A tyrosine on a helix of protease synthase and sporulation negative regulatory protein PAI 1, from Bacillota, is the landmark of the site where a 124-residue nanobody is modelled to bind. Every structure here, and every rise or fall in binding, is a computed prediction that no measurement has confirmed.

The target: MNLVFKKITTDDIAKLQQIAKDTFRETFGHHNTDAELAAYFNTAFSHETLTKEVLNPESQHYFAILDGTIAGYLKLNQGAAQTEQELENAFEVQRIYVLQAFQGQGLGKFLFEKALQLACETDCEWVWLGVWDQNYKAQRFYAKYQFERFGEHQFPVADKVDTDWLLRRSVASLQAQFGNK

The starting nanobody: QVQLQESGGGLVQAGGSLRLSCAASGRTYRPELMGWFRQAPGKEREFVAAVIWDVGVPYYADSVKGRFTISRDNAKNTVFLQMNSLKPEDTAVYYCAGASNPFDPAKERYYFYWGKGTQVTVSS

Structure prediction before any mutation:
Amino acid sequence: MNLVFKKITTDDIAKLQQIAKDTFRETFGHHNTDAELAAYFNTAFSHETLTKEVLNPESQHYFAILDGTIAGYLKLNQGAAQTEQELENAFEVQRIYVLQAFQGQGLGKFLFEKALQLACETDCEWVWLGVWDQNYKAQRFYAKYQFERFGEHQFPVADKVDTDWLLRRSVASLQAQFGNK
Amino acid sequence: QVQLQESGGGLVQAGGSLRLSCAASGRTYRPELMGWFRQAPGKEREFVAAVIWDVGVPYYADSVKGRFTISRDNAKNTVFLQMNSLKPEDTAVYYCAGASNPFDPAKERYYFYWGKGTQVTVSS
Repeated sequence: MNLVFKKITTDDIAKLQQIAKDTFRETFGHHNTDAELAAYFNTAFSHETLTKEVLNPESQHYFAILDGTIAGYLKLNQGAAQTEQELENAFEVQRIYVLQAFQGQGLGKFLFEKALQLACETDCEWVWLGVWDQNYKAQRFYAKYQFERFGEHQFPVADKVDTDWLLRRSVASLQAQFGNK
Repeated sequence: QVQLQESGGGLVQAGGSLRLSCAASGRTYRPELMGWFRQAPGKEREFVAAVIWDVGVPYYADSVKGRFTISRDNAKNTVFLQMNSLKPEDTAVYYCAGASNPFDPAKERYYFYWGKGTQVTVSS
């Protein structure tokens, strides 16, 4: 198997758009109509929106490419590009998604470990992410990497309120782990 | 919790300009989508403009396209609506609004955070 971690540039926007839409539909499509998904895709995953996100110097985007096929993607943020501002000097893993057809092959682990490696190359103090409070599988995954809850955030969506747990790990502890093995 | 405060409304003659501001405050996170809606007396509240906060991508109602410009200053947590070539039919209370997710910027049902409104009156 040939697994590649490739930085996304403005030459890749159409491909990024396609995998973002596909993974979003697979992950969140159950409670959304086709019209609602289309509206979200024309806003959050429009060509213009994604181009500006890729060009933002405080964000980074990567593909996971398995045997020449784009199978997943990763979005990482620092500074003002972060979705929450609770932590000073922090590195956010905002999006980590793998197409359903490629799940169960360690690609989520591959992308997450690449994100942690990139965090270790920065001056950031913290790596952090949000996870839905009912996503127990993802919570157990992050706990294996010694991420710990430091907060939560409720956000209203239409007629309901969702809660995300906010999880973090210090970059110093990551550097100590990878440096000492 | 996000709190929104509008300013910059007032009385202006047709053909004139106004700039509305909406300061967002609160801890924890910022809304991903910020927008402006307006309500004229006896009418339903209608979409005017919205912007994706992080990247500044704008959306406009057809009735204001080319005349109004939405922008934001992330450092000041402020959204602006520059209104040029104002017409009497632009007379309304203008509301700033915020949404956690950018589903459909034109549908008020997705906006959860609302300001108190600021009056804009355009005389003929």

Numbering runs sequentially along each chain. The nanobody's CDR3 loop lies against that tyrosine, target Y40, and the strand carrying target P156. CDR2 meets the helices between target T43 and E53, and CDR1 reaches the loop around target E84. Each round makes replacements in the nanobody and is compared with the best design so far, the reference.

What does G56Y do in CDR2? It scores level with the reference, which stays. The glycine only grazes target K52, while the tyrosine hydrogen-bonds to it through its own backbone. The added ring seems tolerated but brings no evident benefit.

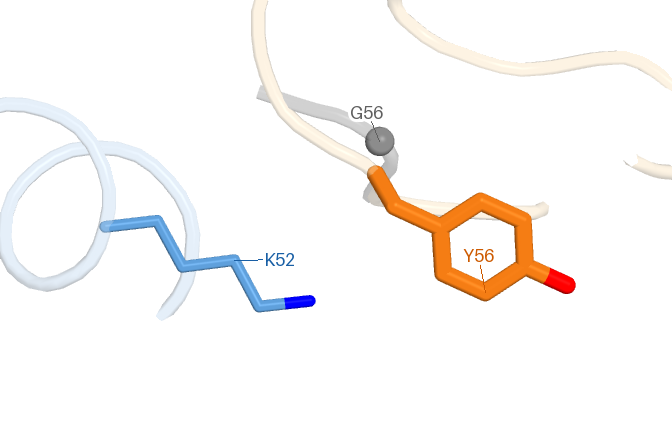
G56Y beside target K52, with the old side chain gray, the new one orange and target residues blue. Only one of the repeated predictions is pictured each time, with dashes for its possible hydrogen bonds; the text counts only contacts that most of the models share.

How does V55I/V57I/Y110S fare? It is predicted to destabilize the complex greatly and is dropped. In the reference, the CDR2 valines cover target E48, T49, K52 and E53 between them, and CDR3's Y110 hydrogen-bonds to target E36 and rests on A158. The variant has no reliable pose, so crowding by the isoleucines cannot be separated from loss of the tyrosine.

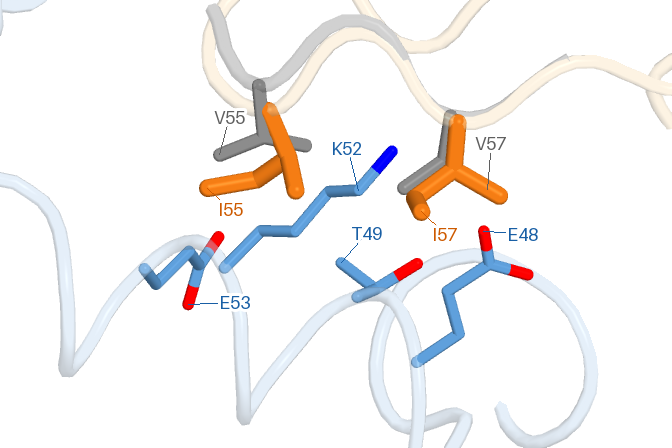
V55I/V57I laid onto the earlier pose, with target E48, T49, K52 and E53.

What about V57A alone? It scores far below the reference, and no dependable pose emerges. Valine lies against target E48, T49 and K52, whose side-chain carbons offer nonpolar surface despite their polar groups. Alanine is probably too short to cover it.

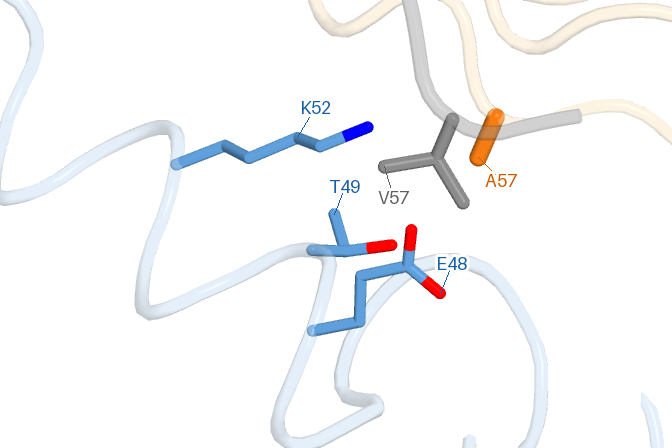
V57A with target E48, T49 and K52.

What follows from D54S in CDR2? It is predicted to stabilize the complex and becomes the reference. The aspartate sits close to target E53, negative charge against negative charge, whereas serine just brushes it. Relief of that repulsion likely explains the gain, which comes even though binder I52 loses contact with target T49.

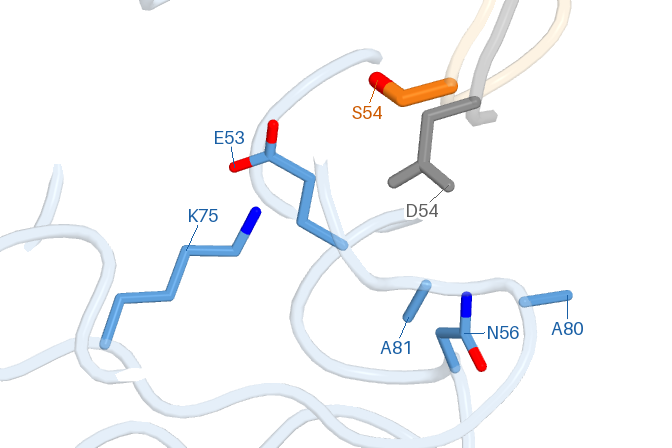
D54S with target E53, N56, K75, A80 and A81.

How does F103W compare in CDR3? It scores above the reference and is carried forward with D54S. Phenylalanine contacts target F24 and Y40. Tryptophan keeps both, retains the backbone-to-backbone hydrogen bond with Y40, and extends to target N32, E36 and L37. The broader ring appears to fill this partly hydrophobic hollow better, outweighing the hydrogen bonds lost from binder P102 to target T43 and from binder Y110 to target E36.

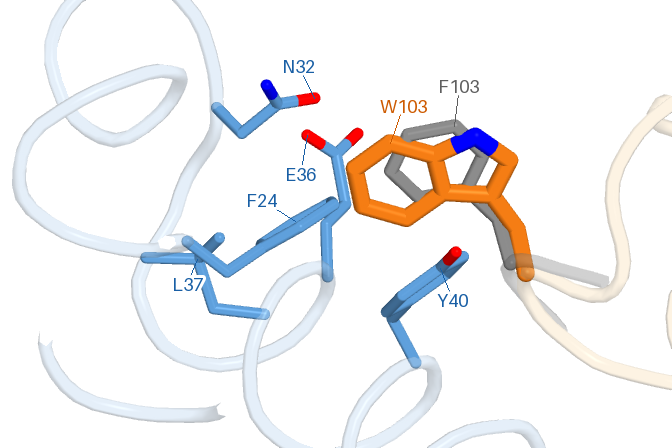
F103W among target F24, N32, E36, L37 and Y40.

What happens with Y29W/R30Y/F112W? The variant falls far below the reference. The tryptophans keep their predecessors' partners, target E84 and H153 for position 29 in CDR1 and target P156 for position 112 in CDR3. But Y30 finds no steady contact where arginine hydrogen-bonded to the backbone of target A80. The pose shifts, and binder V57 leaves target K52. The missing arginine is a plausible cause, though it is not tested alone.

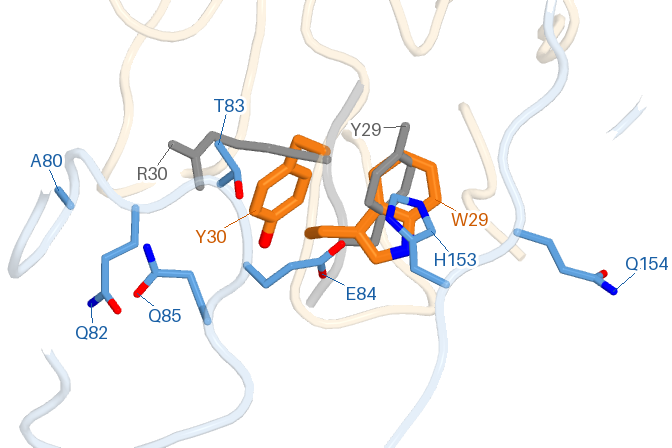
Y29W/R30Y with target A80, Q82 to Q85, H153 and Q154.

Where does E32Y/P102Y/W103G land? It scores far below the reference. In CDR1, Y32 hydrogen-bonds to target T43 and the backbone of A44, where glutamate had no stable partner. Binder Y102 keeps target Y40 and trades T43 and A44 for F24 and N32. Glycine at 103, however, hardly touches the target, and the pose moves. The new contacts apparently cannot make up for the missing tryptophan, although the three effects are entangled.

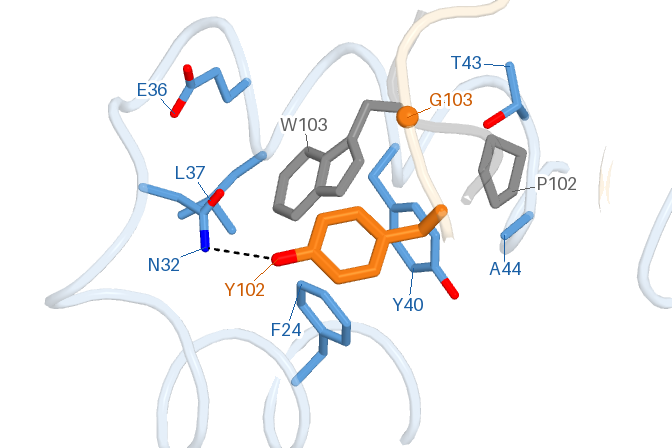
W103G/P102Y with target F24, N32, E36, L37, Y40, T43 and A44.

And R30V/G56L/Y110L? A large destabilization is predicted, with no trustworthy pose. Valine cannot reproduce the arginine's hydrogen bond to target A80, while binder G56 and Y110 only skim target K52 and E36 in the reference. No single replacement can be blamed.

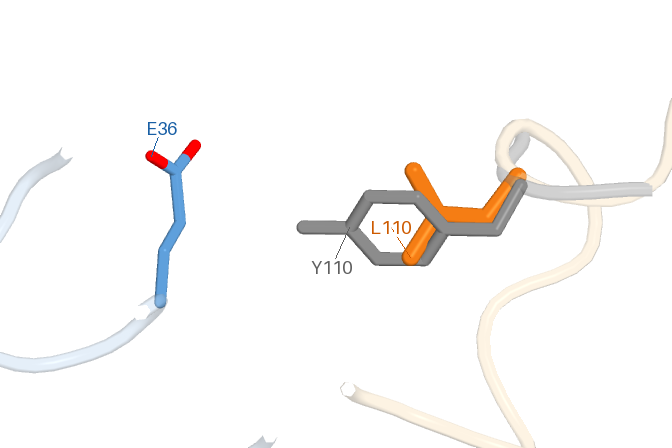
Y110L laid onto the earlier pose, beside target E36.

What comes of S100I/R109S/F112W, all in CDR3? This set scores far below the reference. Isoleucine settles on target F155, which serine scarcely reached, and W112 spreads from target P156 onto Q154 and F155. Meanwhile, serine at 109 gives up the arginine's salt bridge with target E36. That loss may matter, or the bulkier residues may fit poorly. Either way, more contact does not ensure stronger predicted binding.

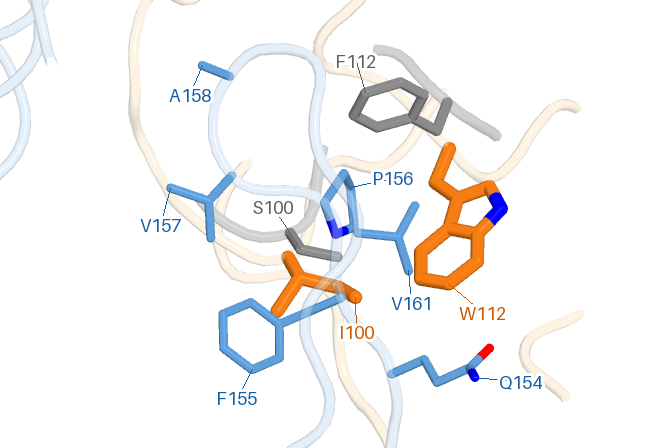
F112W/S100I with target Q154 to A158 and V161.

What is the effect of Y110R? It is predicted to destabilize the complex severely, leaving no credible pose. An arginine near target E36 might be expected to form a salt bridge, and the tyrosine it replaces touches E36 only lightly, so the contacts do not explain this result. The ring may help hold CDR3 in shape.

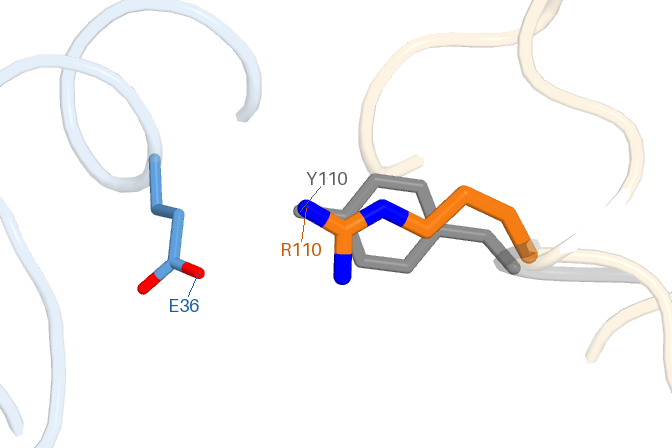
Y110R beside target E36.

How does Y59L do in CDR2? It scores below the reference. Tyrosine rests on target T43, which leucine hardly reaches. The longer, flat aromatic side chain seems better suited to spanning the gap to this helix.

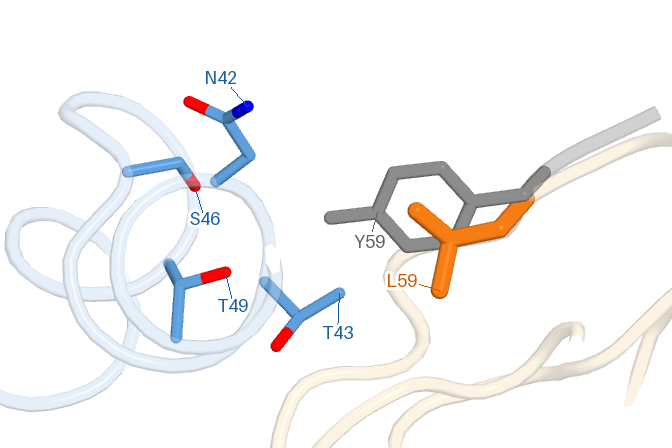
Y59L with target N42, T43, S46 and T49.

What does W103L bring? The predicted result is a much less stable complex. Leucine keeps the backbone hydrogen bond and packing with target Y40 but loses target F24, N32, E36 and L37. Binder P102 regains its hydrogen bond to target T43, without rescuing the design. Hydrophobicity alone seems insufficient here, and the side chain also needs breadth.

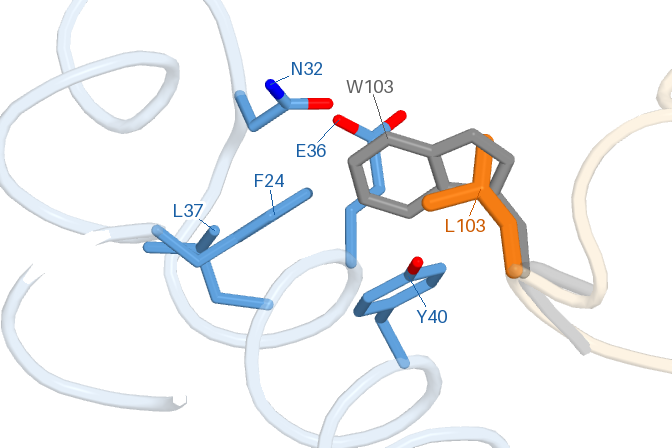
W103L among target F24, N32, E36, L37 and Y40.

What does Y29W do by itself? It scores about even with the reference, so tyrosine stays. Either ring lies against target E84 and H153. This suggests that the large drop with Y29W/R30Y/F112W came from the other replacements or from the combination.

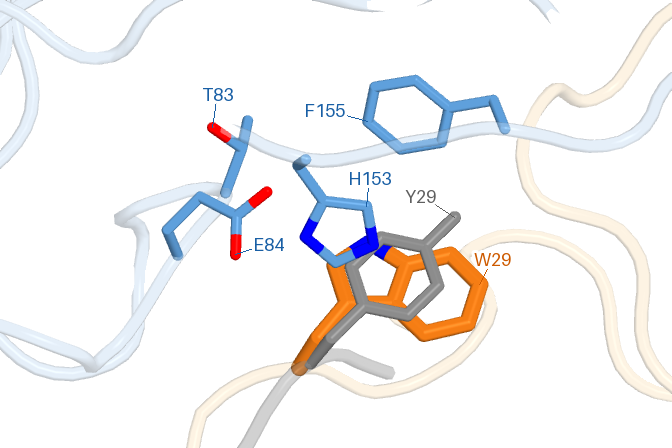
Y29W with target T83, E84, H153 and F155.

How does R30L/G56A/V57A turn out? It comes in far below the reference, without a convincing pose. It removes the arginine that bonds to target A80 and shortens the valine lying on target E48 and K52. V57A caused a similar collapse alone and could be enough here, so little is learned about the other two.

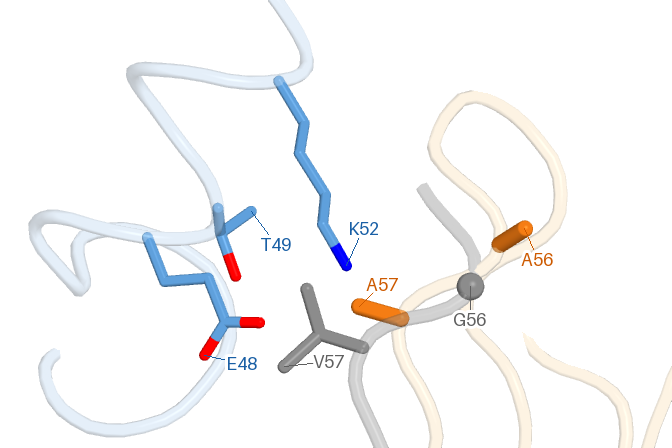
V57A/G56A with target E48, T49 and K52.

What results from P102L/D104N/F112S in CDR3? It is predicted to stabilize the complex greatly and becomes the reference. Leucine keeps proline's partners, target Y40, T43 and A44, and asparagine stays on target A39. Serine still touches target P156 and adds a hydrogen bond to its backbone, which phenylalanine's ring cannot donate. Binder N101 and Y110 gain contact with target V157, and binder I52 returns to target T49. The new bond, one less negative charge near target E36, or a resettled loop could each contribute, and none is isolated.

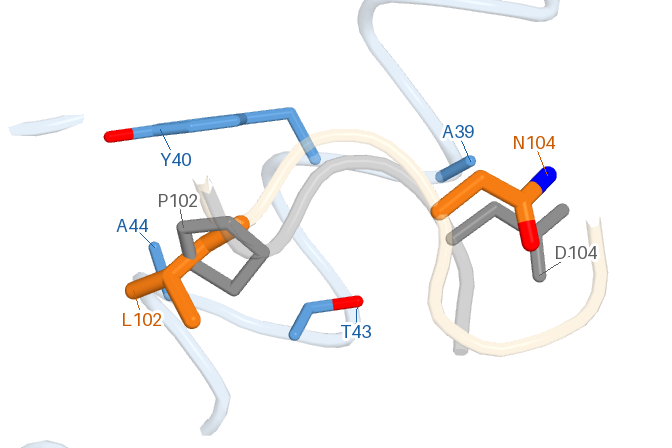
P102L/D104N with target A39, Y40, T43 and A44.

The best design overall carries D54S/P102L/W103/N104/S112 in place of the original residues, through the replacements D54S, F103W and P102L/D104N/F112S. It scores far above the start, and its interface is predicted with confidence.

Its sequence: QVQLQESGGGLVQAGGSLRLSCAASGRTYRPELMGWFRQAPGKEREFVAAVIWSVGVPYYADSVKGRFTISRDNAKNTVFLQMNSLKPEDTAVYYCAGASNLWNPAKERYYSYWGKGTQVTVSS

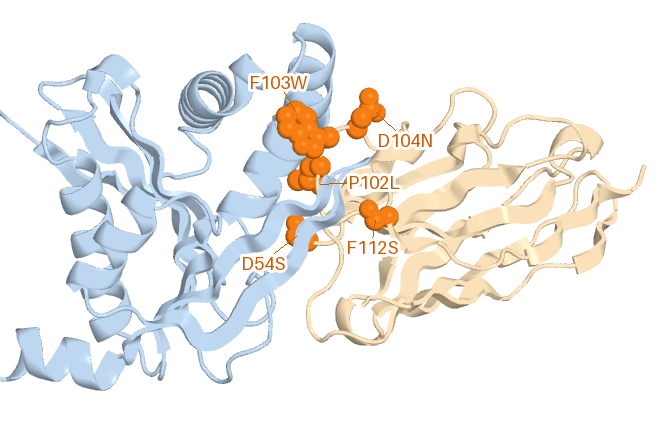
The final complex, with the target pale blue, the binder pale orange and side chains that differ from the start as orange spheres.

For this target, the predictions favor a broad aromatic at binder position 103, with tryptophan the best tried, filling the hollow by target F24, L37 and Y40 while its backbone bonds to Y40. In CDR2 they favor valine at 57 against target E48 and K52, tyrosine at 59 on target T43, and a small neutral residue at 54 near target E53. Tyrosine at 110 is worth keeping, as is arginine at 30, though the arginine was only ever replaced alongside other residues. Leucine at 102, asparagine at 104 and serine at 112 are favored as a set, linking the target's Y40 helix with its P156 strand. Position 29 accepts tyrosine or tryptophan, and 56 glycine or tyrosine. The predictions argue against an acid beside target E53, smaller side chains at 57, 59 or 103, and arginine at 110.